# Substitutions at a nanobody interface with a DUF4292 protein

The target is a DUF4292 domain-containing protein from a Bacteroidota bacterium, possibly a single domain of it: MRSNEFSYNWITSKFSVVIEEGGKKTSFNAHYRAKNDSVMWVSISPALGIEVARVKITKDSVKFMNRINSTYFEGDFNYISNTFGVDVDFDMLQSILTGNAFSSYKEEEFKSFIDKDHYLLSTMRKRKLRKSLQKNDSLDLMVQSIWLEPRSFKISKFGIYDFKTNNNLEVFYSNFTPVESQLFPFNIFFQLTGEKPAKISIQYSKVANDIPQSLPFTIPEKYELMH

The starting nanobody, numbered sequentially along its chain like the target, is: QVQLVESGGGLVQPGGSLRLSCVDSRSISDLNLSNWYRQAPGKERELVAALIFPDTIVYADSVKGRFTISRDNAKNTVYLQMRDLKPEDTAVYYCNLFEFGSSEPAPWGQGTQVTVSS

The site consists mostly of target strands bearing aromatic and aliphatic residues (F113, M124, W147, Y161) among charged ones (K111, K157, E170), with loops supplying L139 and F163. The nanobody meets it with all three CDRs and part of its framework. All structures and binding changes described here are computational predictions, not experimental observations. Each mutant is made from, and compared with, the best design so far, called the reference.

## The CDR2 and CDR3 loops

The double mutant F53S/S102T is inferior to the starting design by the score. In the reference, F53 of CDR2 lies against target F113 and S122, while S102 of CDR3 only grazes target K157 and E170. The mutant has no reliable pose. Lost aromatic packing may contribute, but the two substitutions cannot be separated.

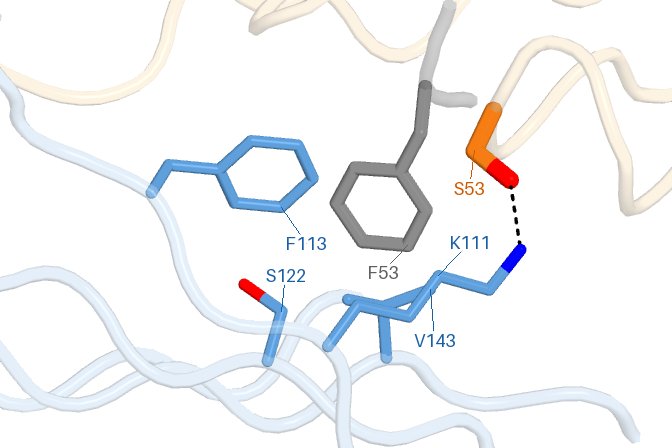
F53S beside target K111, F113, S122 and V143, with the old side chain gray, the new one orange and target residues blue. Dashes in these pictures mark polar contacts in a single prediction; the discussion ignores those that don't recur across predictions.

For T56N in CDR2, the predicted effect is negative. Threonine hydrogen bonds to target K111, and the model cannot place the mutant with confidence. Asparagine can also accept a hydrogen bond, but its different geometry may not suit this one.

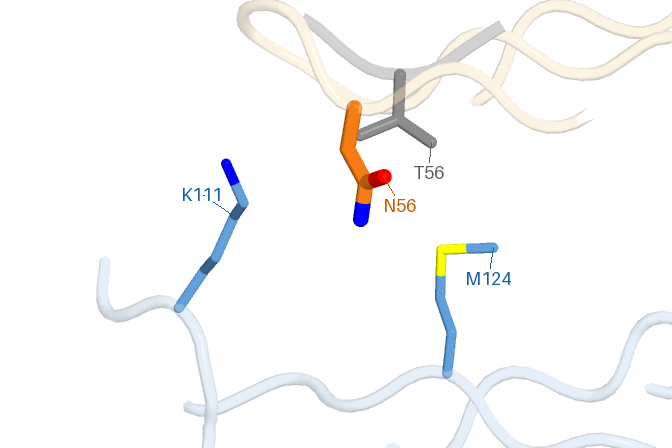
T56N with target K111 and M124.

S102G leaves the score essentially unchanged and is not kept. The serine makes only marginal contact with target K157 and E170, so its side chain probably contributes little, although the mutant's pose is uncertain.

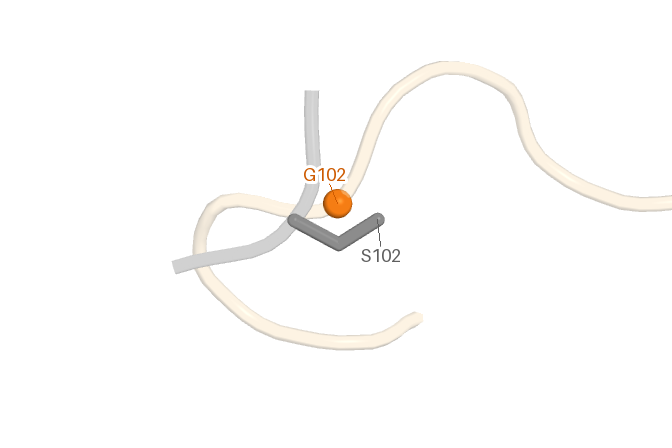
S102G, with no target residue near enough to be drawn.

Shortening a CDR2 side chain with I52V has a negative predicted effect. Isoleucine packs against target M124 and F163, and no dependable pose emerges with valine. One carbon smaller, it may fall short of this hydrophobic surface.

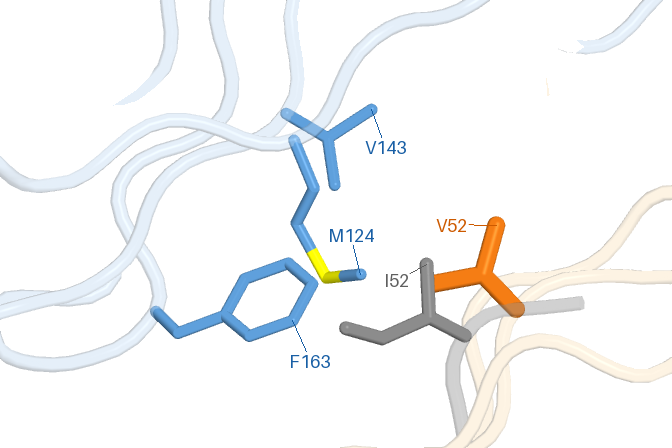
I52V with target M124, V143 and F163.

G101Q in CDR3 is inferior by the score. The glycine sits at the fringe of target W147 and K157, and the mutant's placement is unresolved. A long side chain could crowd this spot or restrict the loop.

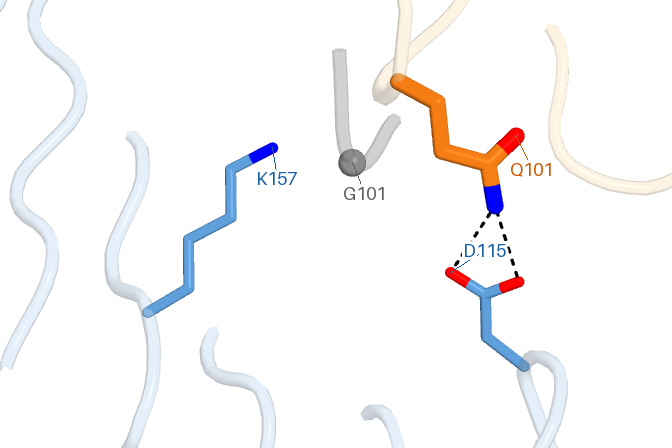
G101Q with target D115 and K157.

The predicted effect of F98D, also in CDR3, is negative. The phenylalanine rests on target Y161 and E170, whereas the mutant lacks a credible pose. Aspartate removes a ring and would bring a negative charge near a glutamate, both plausible penalties.

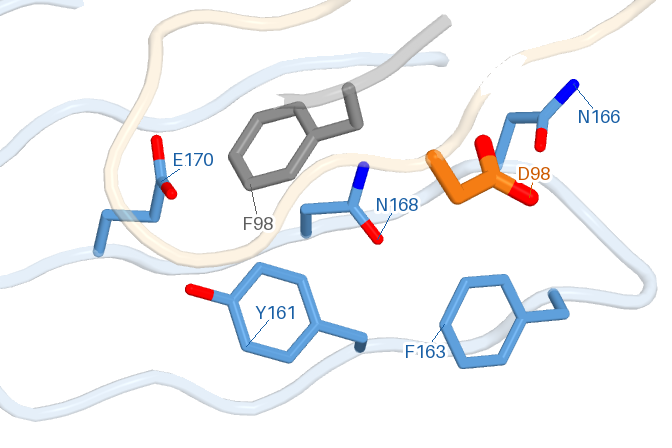
F98D with target Y161, D162, F163, N166, N168 and E170.

I52L is superior by the score and becomes the reference. The pose shifts, and position 52 trades target F163 for F113 while keeping M124. Elsewhere, binder L47 moves from target F163 to L141 and binder F98 picks up F163, while binder L31 loses target F113 and D115. Since leucine and isoleucine are the same size, the advantage seems to come from shape and the repacking it allows.

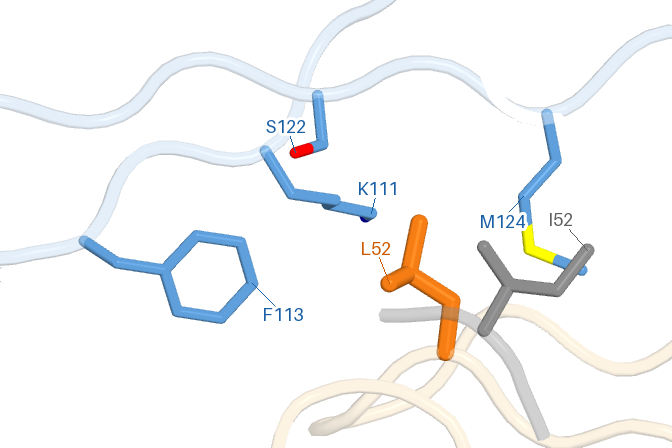
I52L with target K111, F113, S122 and M124, the old binder laid onto the new pose.

## Around target F163

N35L in CDR1 is inferior to the new reference by the score. The asparagine only brushes target L141 and F163, and the mutant cannot be positioned reliably. Those hydrophobic neighbors would seem to suit leucine, so the contacts do not explain the result.

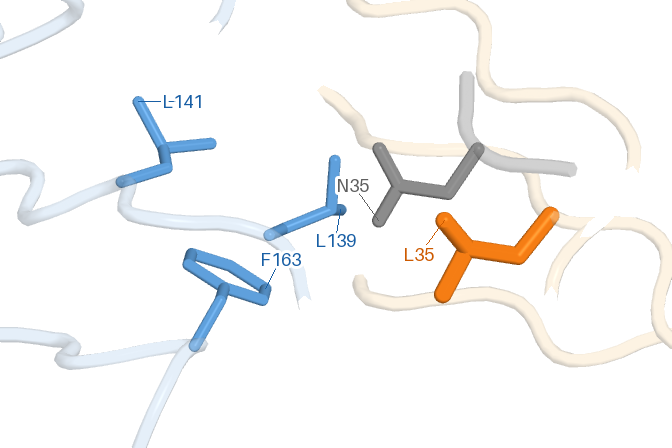
N35L with target L139, L141 and F163.

Together, L33V and P105R have a positive predicted effect, and both are carried forward. In CDR1, L33 touches target M124 and F163, and valine retains only F163. In CDR3, proline has no persistent contact in the shifted pose, whereas arginine packs along target F163 and N166 and hydrogen bonds to N166 and N168. Binder F53 also gains contact with target F113. Arginine's reach and hydrogen-bond donors suit these amides and offer a likely explanation, though neither substitution is tested alone.

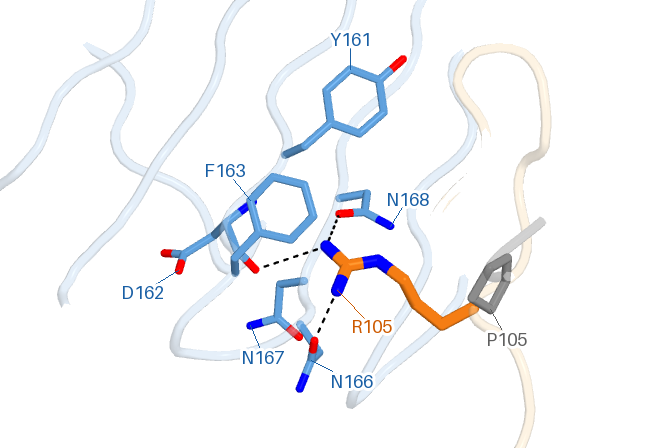
P105R with target Y161, D162, F163, N166, N167 and N168.

## Contacts across the target's strands

T56I with G101F is far inferior by the score. Binder T56 now leans on target M124, and G101 lies just within reach of target K157 and E170. The mutant yields no trustworthy pose. A bulky ring may fit position 101 poorly, as glutamine appears to, but the isoleucine could share the blame.

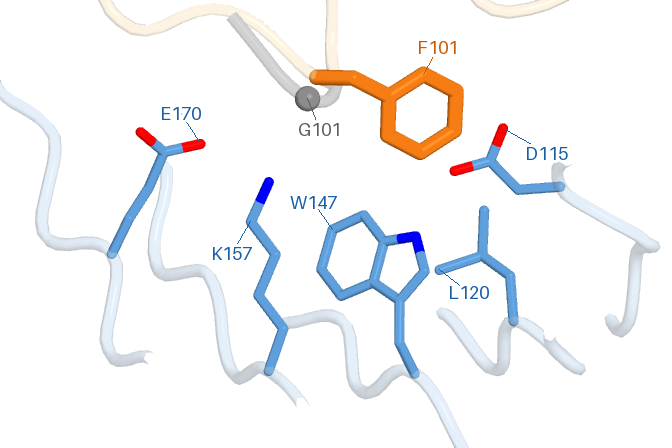
G101F with target D115, L120, W147, K157 and E170.

Made on the current reference, T56N is neutral by the score and is not retained. Asparagine packs on target M124 just as threonine does. Binder L52 gains target V143, and binder K64 no longer sits near the like charge of target K126. The contrast with the earlier T56N suggests that threonine matters less once its hydrogen bond to K111 is gone.

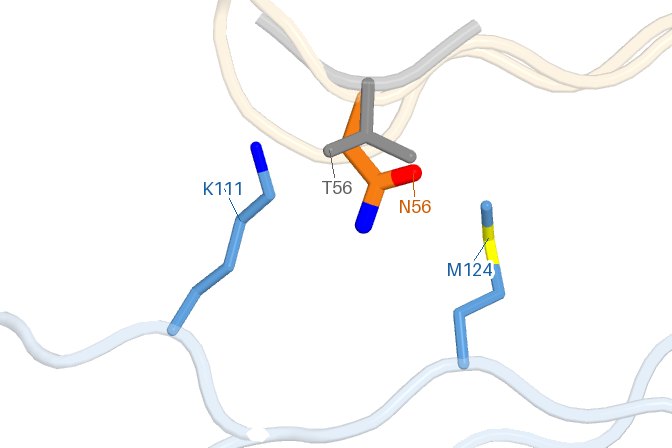
T56N with target K111 and M124.

The pair N35D and S103I has a strongly negative predicted effect. Binder N35 skims target F163 and binder S103 rests against target Q191, but the mutant's pose is undetermined. A charge beside a hydrophobic ring could be costly, as could a branched nonpolar residue in polar surroundings.

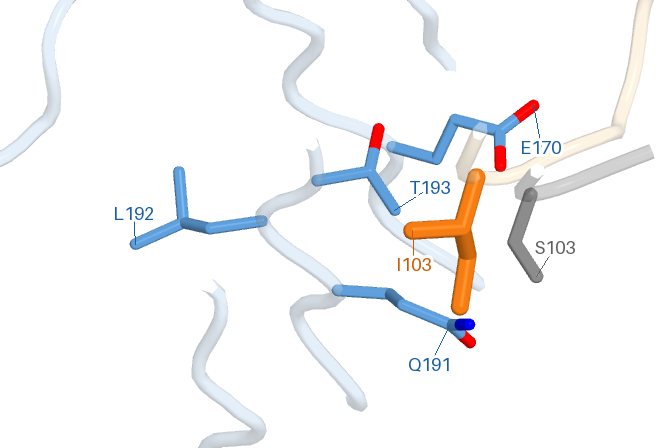
S103I with target E170, Q191, L192 and T193, the mutant laid onto the earlier design's pose.

Adding two hydroxyls through F53Y and F98Y gives a mutant that is inferior by the score. F53 packs against target K111, F113 and S122, but tyrosine keeps only a faint contact with F113. At position 98, tyrosine holds target Y161 and loses F163. Either hydroxyl may displace its ring, and their shares of the effect are unknown.

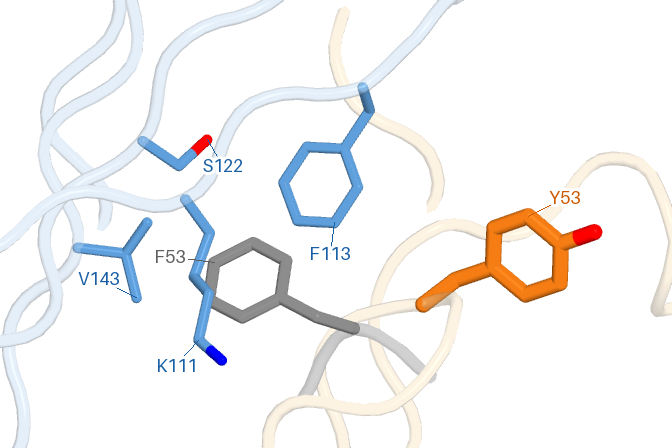
F53Y with target K111, F113, S122 and V143.

F100L combined with G101S is far superior by the score, and this mutant becomes the reference. F100 contacts target V143, W147 and Y161, while leucine keeps Y161 alone. Position 101 stays peripheral, with serine near target D115 and K157 instead of K157 and E170. The gains lie elsewhere: binder S103 hydrogen bonds to target K157, binder L47 forms a backbone hydrogen bond with target S138, and binder L31 packs on target L120. The like-charge approach of binder K64 to target K126 also disappears. The altered CDR3 may let the whole nanobody settle better, but neither substitution can be credited separately.

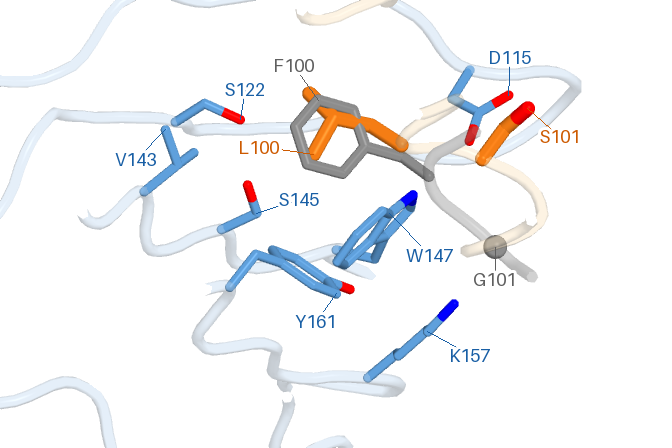
F100L and G101S with target D115, S122, V143, S145, W147, K157 and Y161.

For L31F with S101N, the predicted effect is large and negative. L31 of CDR1 fits against target F113, D115 and L120, with binder S101 also close to D115. No convincing pose is found for the mutant. Both replacements are larger, so crowding from either is a reasonable guess.

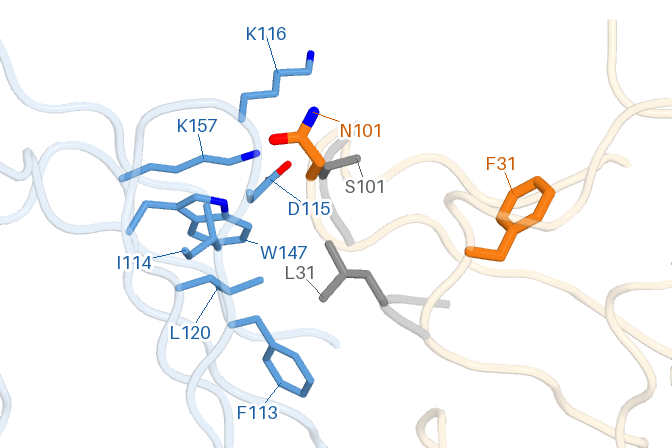
L31F and S101N with target F113, I114, D115, K116, L120, W147 and K157, the mutant laid onto the earlier design's pose.

F53D with T56N scores about level with the reference and is not adopted. Of the phenylalanine's target partners, K111, F113, S122 and V143, aspartate keeps only K111. Position 56 loosens from packing on target M124 to light contact with E109, T123 and M124. Binder V33 and A50 gain M124 and binder L52 gains K111, while binder L31 loses target L120 and binder Y37 loses its hydrogen bonds to target F163 and N166. Repacking and an acid near a lysine may offset the losses, so a ring at 53 is apparently not essential here.

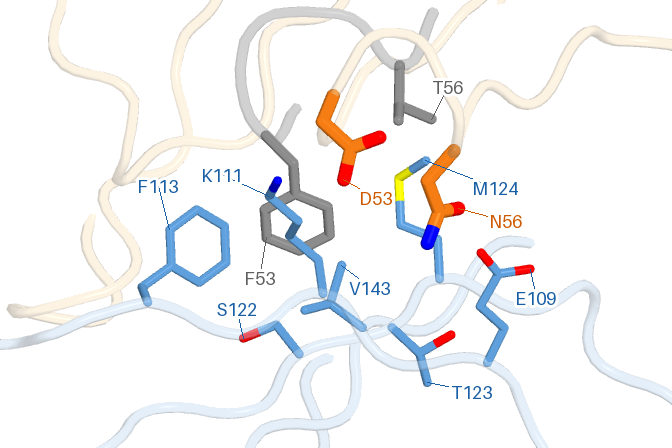
F53D and T56N with target E109, K111, F113, S122, T123, M124 and V143.

## The interface as a whole

The best design carries L33V, I52L, F100L, G101S and P105R. It is far superior to the start by the score, and its predicted interface is moderately confident.

Its sequence is: QVQLVESGGGLVQPGGSLRLSCVDSRSISDLNVSNWYRQAPGKERELVAALLFPDTIVYADSVKGRFTISRDNAKNTVYLQMRDLKPEDTAVYYCNLFELSSSERAPWGQGTQVTVSS

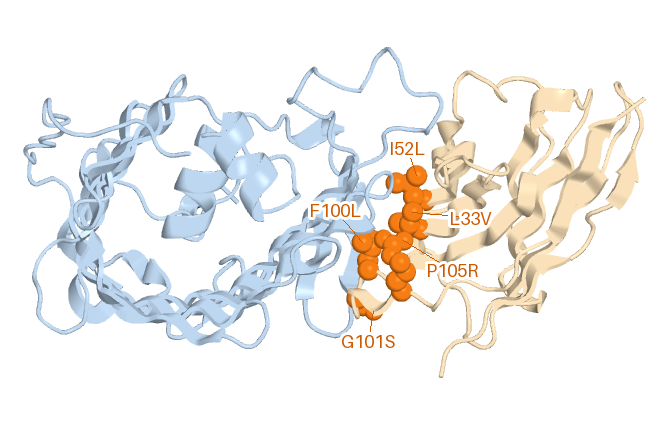
The final complex, with the target pale blue, the binder pale orange and the side chains that differ from the start as orange spheres.

The predictions favor a binder that covers the target's hydrophobic patches with well-fitted nonpolar side chains. Binder L31 and F53 cover target F113, while L47 and V58 meet target L139 and L141. Position 52, on target M124, prefers leucine to isoleucine, and isoleucine to valine. Target Y161 and F163 are served by phenylalanine at 98, together with V33 and L100.

Polar contacts complete the interface: binder D55 forms a salt bridge with target K111, S103 hydrogen bonds to target K157 and E170, and Y37 and R105 both bond to target N166, with Y37 also holding the backbone of F163. Many of these positions are never varied alone, so their individual importance remains an inference.

The predictions argue against aspartate at 98, replacing N35, and anything larger than serine at 101. With less certainty, because the evidence comes from paired substitutions, they also disfavor a ring at 31, isoleucine at 56 or 103, and tyrosines at 53 and 98.